The target is the Antitoxin Xre/MbcA/ParS-like toxin-binding domain-containing protein from Rhodoferax ferrireducens.

Target sequence: MNSPKGTASPHDAAFDTLLAIAHQMLQDNADAQAMDFDVVTWLTTWIEQPLPALGGVTPASLMVTQAGVELVSDVLKSMASGAYR

Starting minibinder: SVEKDAKELQEDVLKLKEINKETAREFFKKALKIVEEMEEEGLESKAPSVGFIMKLIFGTFQGIIDEEDLRKLISYLKKGDIEKFREELEKILQ

Backbone model:
């Protein structure tokens, strides 16, 4: 019924930032199949998973600070570019 | 078919809940099947349509799969060197 305390949640803004990166990744592989991929669902699930690339923490746990968002963004960007360092 | 199996792999990644060696092997086996189908169907020109899902899977399993192995997989996929791509997948699946 309610719960709209998320009017300006930092987590929502962080999610939108990551979503933009994931959408860019999808567009960079531009074909009709990639346009059908449900990137919102994927990202929603992915941020809740402990990631080995983050030392076993979840992206969601890091998305509470700007520095954490940048770390998670870097992981997503490495996936999008295929540049693993 | 390549297209059907790539779609199924995309759907499977949406359901992925645990990121570990066991799930990595499951996904890499499915990737290998797609590669074998590409070889049979002569679909190297379709590499972009599977490149997205392959990059997603390889990136998802960063930290589990050796970084050099991931780099090789991407390089071979971009070159269309399907034989070496398959060999590298098989090596990782040992």
């Amino acid at each position: 019924m309610n719960s709209p305390k998320g009017t300006a949640s930092p987590h929502d803004a962080a999610f939108d930032t990551l979503l933009a990166i994931a959408h860019q990744m999808l567009q960079d592989n531009a074909d009709a199949q990639a346009m059908d991929f449900d990137v919102v669902t994927w990202l929603t699930t992915w941020i809740e998973q402990p990631l080995p690339a983050l030392g076993g923490v979840t992206p969601a746990s890091l998305m509470v600070t700007q520095a954490g968002v940048e770390l998670v963004s870097d992981v997503l960007k490495s996936m999008a570019s295929g540049a693993y360092r | 078919s390549v297209e059907k199996d790539a779609k199924e792999l995309q759907e499977d990644v949406l359901k992925l809940k645990e990121i570990n060696k066991e799930t990595a092997r499951e996904f890499f086996k499915k990737a290998l099947k797609i590669v074998e189908e590409m070889e049979e169907e002569g679909l190297e020109s379709k590499a972009p349509s599977v490149g997205f899902i392959m990059k997603l899977i390889f990136g998802t399993f960063q930290g589990i799969i050796d970084e050099e192995d991931l780099r090789k997989l991407i390089s071979y996929l971009k070159k269309g060197d399907i034989e070496k791509f398959r060999e590298e997948l098989e090596k990782i699946l040992q």

All structures and binding effects described here are computed predictions, not measurements.

## Variant 1: position 19

The binder loop mutation p.Ile19Val comes out behind the starting design in the prediction. Ile19 rests against target Gln49 and Pro52, whereas the valine variant cannot be placed reliably. Valine is one carbon shorter, so the loop may need isoleucine's reach.

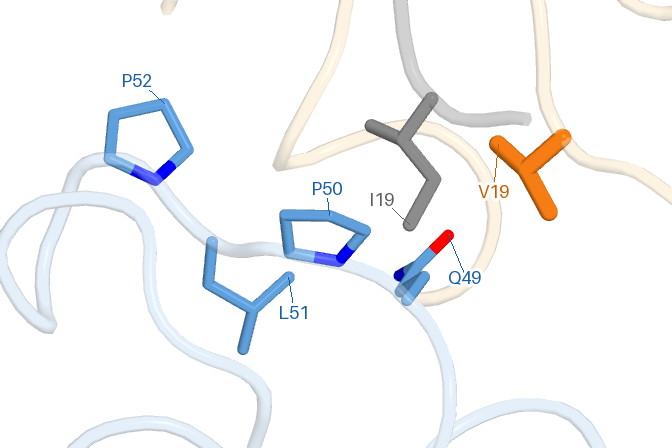
p.Ile19Val, with the old side chain gray, the new one orange and target Gln49 through Pro52 blue. The close-ups each come from a single predicted structure, whose polar contacts are dashed; the description keeps to bonds found in a majority of the models.

## Variant 2: position 40

In helix 2, p.Glu40Arg brings a large predicted gain and becomes the baseline. Neither side chain holds a lasting target contact. Elsewhere, binder helix 1 trades its contacts with target Phe37 for ones with Met35, Thr45 and Gln49. The charge reversal may act indirectly, but the contacts don't establish how.

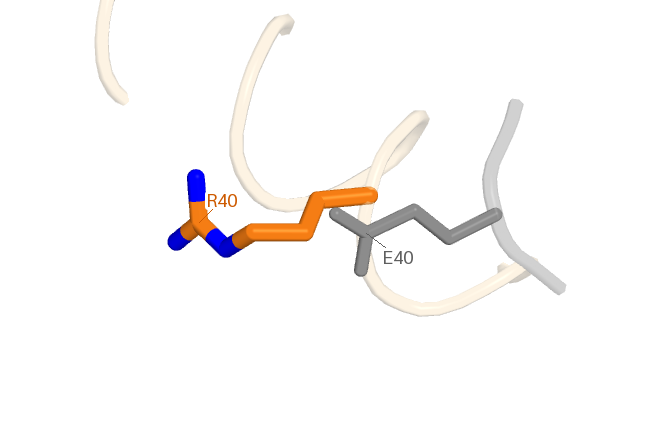
p.Glu40Arg, with no target residue near enough to draw.

## Variant 3: position 70

With p.Leu70Met in helix 4, computed binding goes down sharply. Leu70 sits against target Tyr84; methionine loses that contact, and the binder shifts, undoing helix 1's new contacts. Branched leucine probably supports the aromatic ring better than flexible methionine.

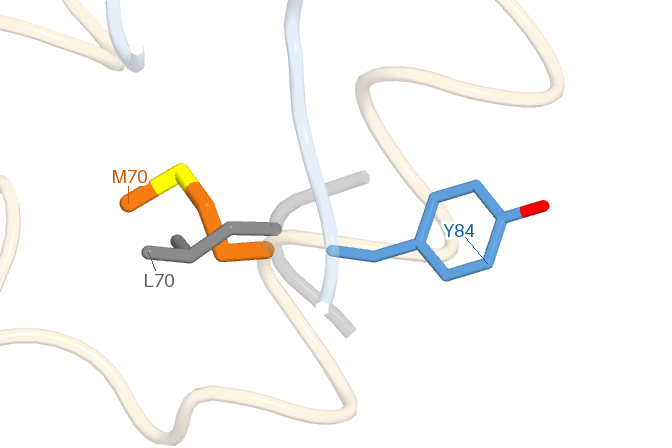
p.Leu70Met beside target Tyr84.

## Variant 4: positions 48, 55 and 62

Combining p.Pro48Lys and p.Lys55Arg in helix 3 with the loop mutation p.Gln62Glu leaves predicted binding about level, so the baseline stays. Binder Lys48 still meets target Asp31, and Arg55 adds a hydrogen bond to target Asn29. Binder Glu62 loses glutamine's hydrogen bond to target Ser78 but adds packing against Ala53. These changes may offset one another.

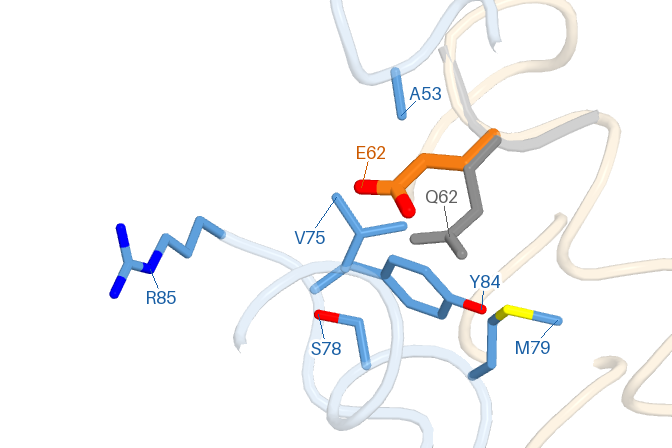
p.Gln62Glu among target Ala53, Ser78 and Tyr84.

## Variant 5: position 62

Alone, p.Gln62Glu gives a large predicted loss. Gln62 hydrogen-bonds to the target's Ser78 and Ala53 backbone and touches its Tyr84; with glutamate, no dependable binding arrangement emerges. Replacing a hydrogen-bond donor with a negative charge may carry a cost that the accompanying mutations offset in variant 4.

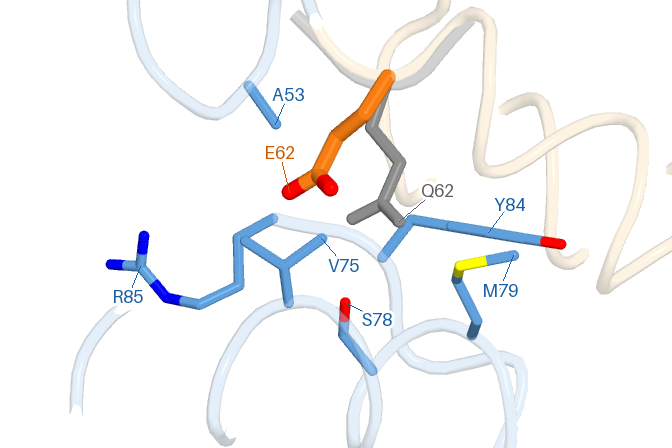
p.Gln62Glu overlaid on the baseline pose, near target Ala53, Ser78 and Tyr84.

## Variant 6: position 53

The helix 3 mutation p.Ile53Val falls far behind in the prediction. Ile53 reaches target Met35 and Phe37, while valine holds neither and the binder moves. This hydrophobic patch seems to need the extra carbon.

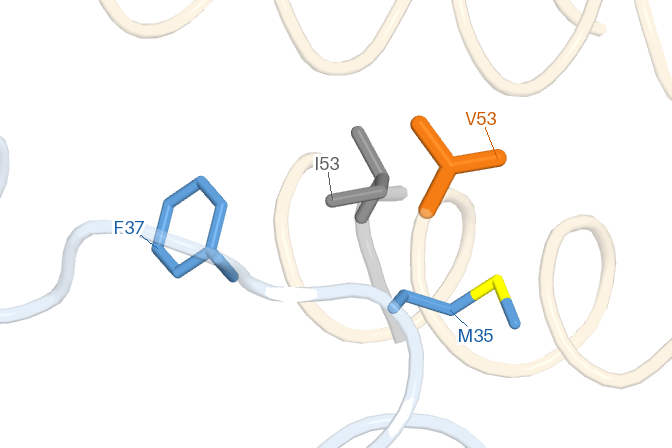
p.Ile53Val next to target Met35 and Phe37.

## Variant 7: positions 48, 58 and 62

Together, p.Pro48Lys, p.Phe58Leu (also in helix 3) and p.Gln62Glu come out ahead in the prediction, and all three join the baseline. Binder Lys48 only grazes target Asp31, Leu58 gives up phenylalanine's marginal contact with target Tyr84, and Glu62 lies against target Ala53 and Tyr84. Binder Gln10 also gains a hydrogen bond to the target's Met35 backbone. No single mutation can take the credit.

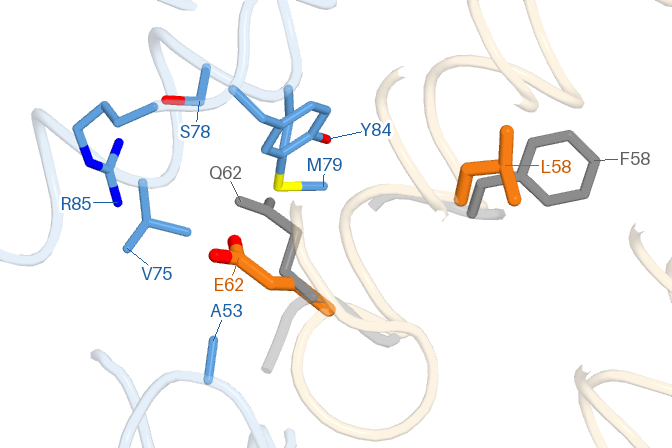
p.Gln62Glu and p.Phe58Leu with target Ala53, Ser78 and Tyr84.

## Variant 8: position 52

A large predicted loss follows p.Phe52Met in helix 3. Phe52 nestles among target Met25, Asn29, Ala32 and Phe37. Methionine keeps the first two and adds Leu26, but misses Ala32 and Phe37. A broad ring probably fills this pocket better than a slender chain.

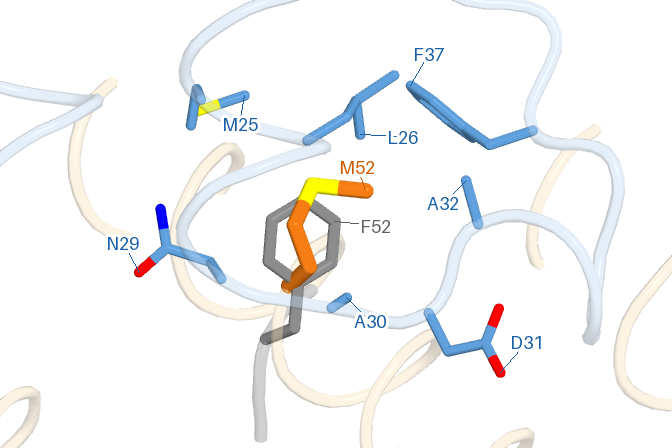
p.Phe52Met amid target Met25, Leu26, Asn29, Ala32 and Phe37.

## Variant 9: position 10

Computed binding is essentially unchanged by p.Gln10Leu in helix 1, which isn't kept. Leucine exchanges glutamine's hydrogen bond and packing at target Met35 for contacts with target Phe37 and Trp42. With other contacts both appearing and disappearing, it looks like an even trade.

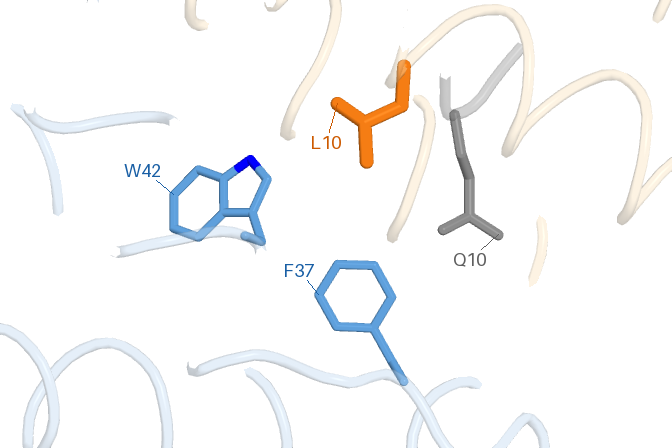
p.Gln10Leu near target Phe37 and Trp42, with the old binder overlaid on the new pose.

## Variant 10: position 14

Also in helix 1, p.Leu14Ile sends computed binding steeply down. Isoleucine retains target Thr41 and Trp42 and adds a backbone hydrogen bond to Thr45, while binder Leu16 loses its backbone bond to target Gln49. That hardly explains so large a drop, though branching near the backbone may suit the helix poorly.

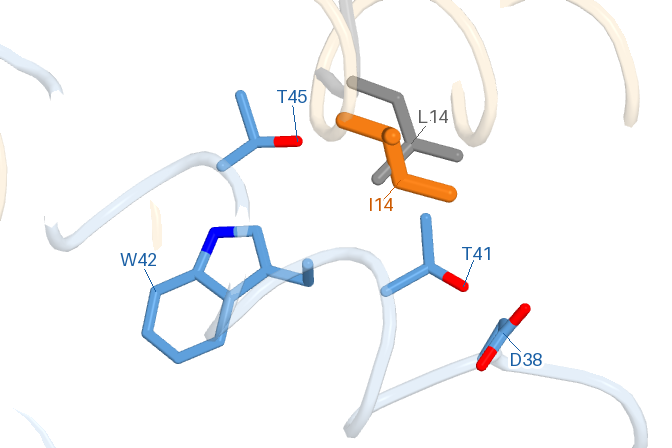
p.Leu14Ile alongside target Thr41, Trp42 and Thr45.

## Variant 11: position 60

The prediction puts p.Thr60Trp, in helix 3, far behind the baseline. Thr60 lightly brushes target Trp46, Gln49, Leu51, Pro52 and Met79. Tryptophan finds no stable partner and the binder docks differently, suggesting there is no room for its bulk.

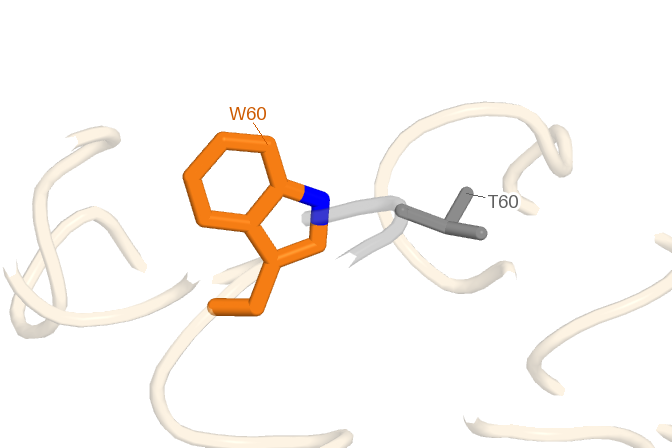
p.Thr60Trp with the old binder overlaid on the new pose and no target residue close enough to show.

## Variant 12: position 55

For p.Lys55Trp, the result is a large predicted loss. Lys55 hydrogen-bonds to the target's Asn29 and Ala80 backbone, whereas the tryptophan variant has no reliable placement. A rigid ring presumably cannot stand in for a long, flexible donor here.

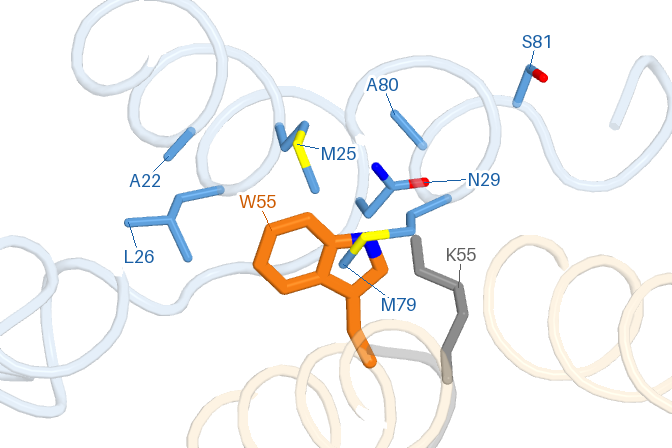
p.Lys55Trp near target Met25, Asn29 and Ala80.

## Variant 13: position 67

Computed binding goes up with p.Glu67Pro in helix 4, making this the new baseline. Glu67 touches target Tyr84, while proline leans on target Arg85. Proline's rigidity may help position this part of the helix against the target's tail.

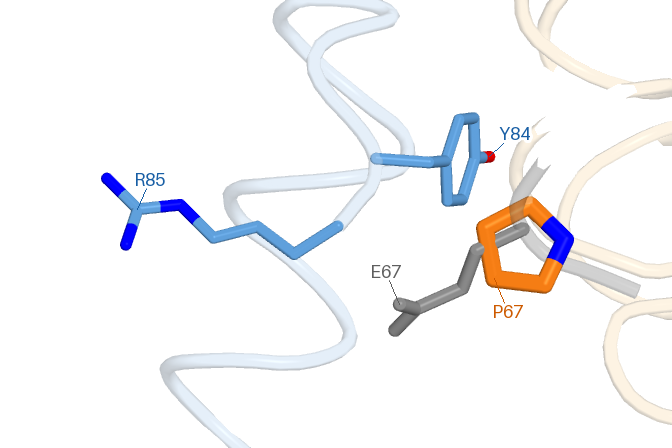
p.Glu67Pro beside target Tyr84 and Arg85.

## Variant 14: positions 10, 45 and 55

The combination of p.Gln10Leu, p.Ser45Lys (helix 3) and p.Lys55Arg comes out far behind in the prediction. Binder Leu10 gains target Phe37 but loses the hydrogen bond to Met35. Lys45 skims target Asp31 instead of Ala34, and Arg55 hydrogen-bonds to target Asn29 and Ala80. Meanwhile, binder Leu16 and Ile19 lose their links to target Gln49 and Pro52. Those losses may matter, but no mutation can be singled out.

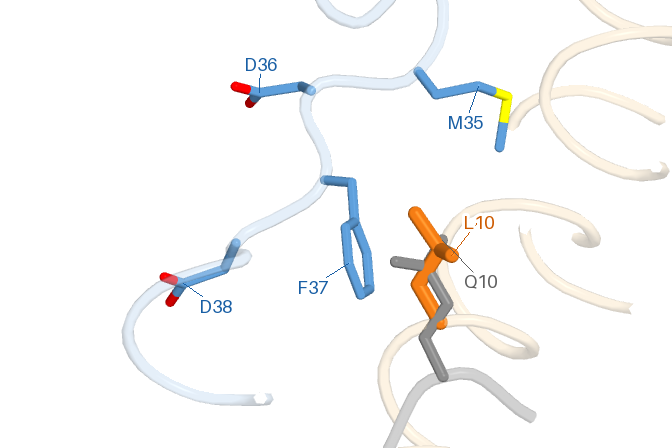
p.Gln10Leu with target Met35 through Asp38.

## Variant 15: positions 58, 62 and 78

Introducing p.Leu58Met, p.Glu62Asp and the helix 4 mutation p.Lys78Phe produces a large predicted loss. In the baseline, Leu58 and Lys78 only graze target Tyr84 and Ser81, while Glu62 engages target Ala53 and Tyr84. Shortening Glu62 is a plausible cause, but the variant's placement is uncertain and the effects can't be separated.

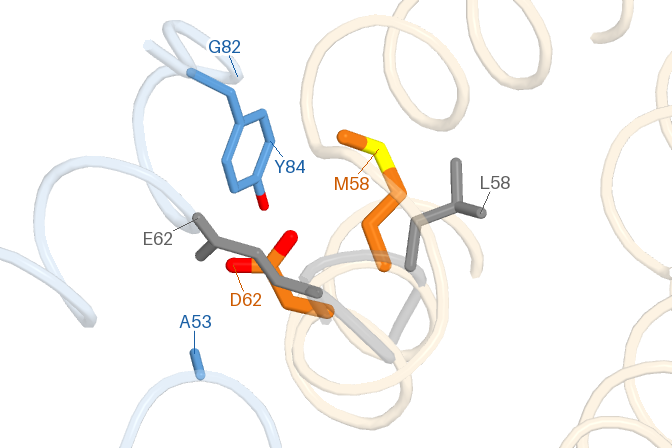
p.Glu62Asp and p.Leu58Met overlaid on the baseline pose, with target Ala53, Gly82 and Tyr84.

## Variant 16: position 52

With p.Phe52Asp, computed binding drops a long way. Aspartate hydrogen-bonds to target Asn29 but loses the ring's packing with Met25, Leu26, Ala32 and Phe37, and the binder shifts. A small, charged group likely suits this mostly nonpolar pocket badly.

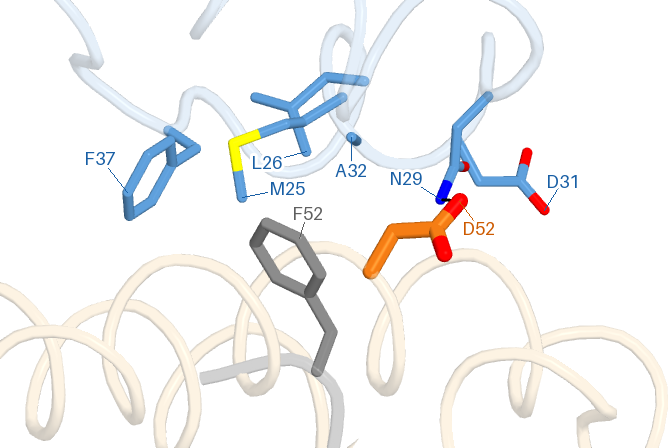
p.Phe52Asp among target Met25, Leu26, Asn29 and Phe37.

## Variant 17: position 52

The mutation p.Phe52Lys lands far behind in the prediction. Phenylalanine's seat in the pocket gives way to a complex too uncertain to interpret. Since both charges and methionine all lose, the pocket appears to favor aromatic shape as well as hydrophobicity.

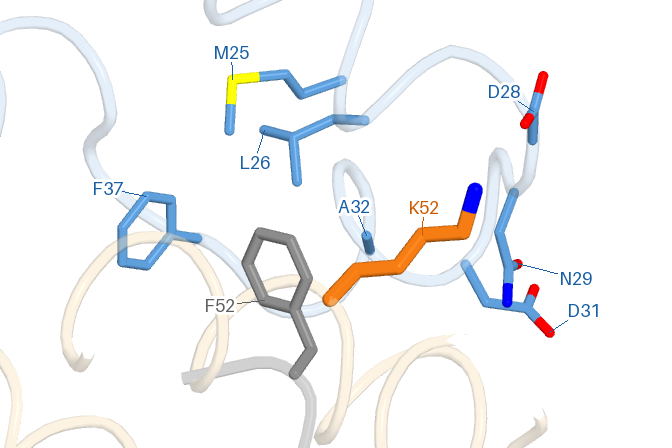
p.Phe52Lys with target Met25, Asn29, Asp31 and Phe37.

## Variant 18: position 14

A predicted loss accompanies p.Leu14Glu. Glutamate keeps leucine's contact with target Thr41 but loses Trp42, whose ring probably prefers a nonpolar neighbor. Given isoleucine's result, shape seems to matter too.

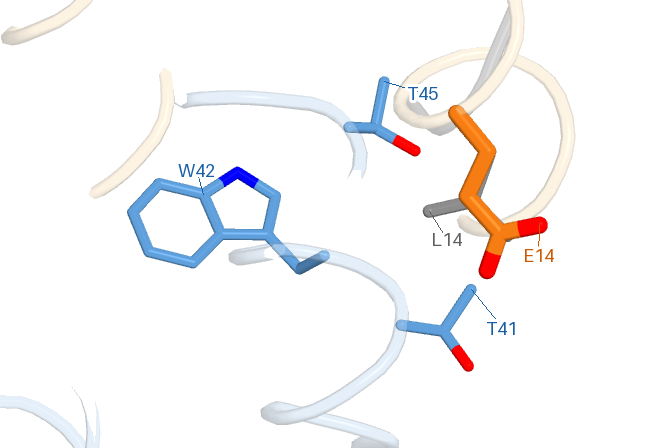
p.Leu14Glu beside target Thr41, Trp42 and Thr45.

## What the predictions favor

The best design is variant 13, far ahead of the start in predicted binding and with a confidently modelled interface. It carries p.Glu40Arg, p.Pro48Lys, p.Phe58Leu, p.Gln62Glu and p.Glu67Pro.

Final sequence: SVEKDAKELQEDVLKLKEINKETAREFFKKALKIVEEMEREGLESKAKSVGFIMKLILGTFEGIIDPEDLRKLISYLKKGDIEKFREELEKILQ

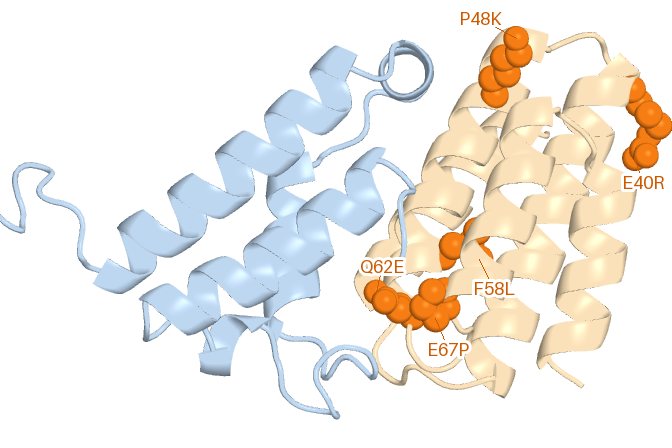
The final complex, with the target pale blue, the binder pale orange and side chains that differ from the start as orange spheres.

The predictions favor a hydrophobic center on binder helix 3: aromatic Phe52 in the target's Met25, Leu26, Ala32 and Phe37 pocket, and Ile53 against target Phe37. Binder Leu56, never varied, extends this patch to target Trp42 and Met79. Around it, they favor specific aliphatic shapes: Leu14 on target Trp42, Ile19 on target Pro52 and Leu70 on target Tyr84.

Toward the binder's edges, they favor a flexible donor at 55, proline at 67 and, away from the interface, arginine at 40. Glu62 is tolerated only alongside other mutations, while position 10 accepts glutamine or, as a lone change, leucine. They argue against charge or methionine at 52, tryptophan at 55 or 60, glutamate at 14, and even the conservative swaps tried at 14, 19, 53 and 70.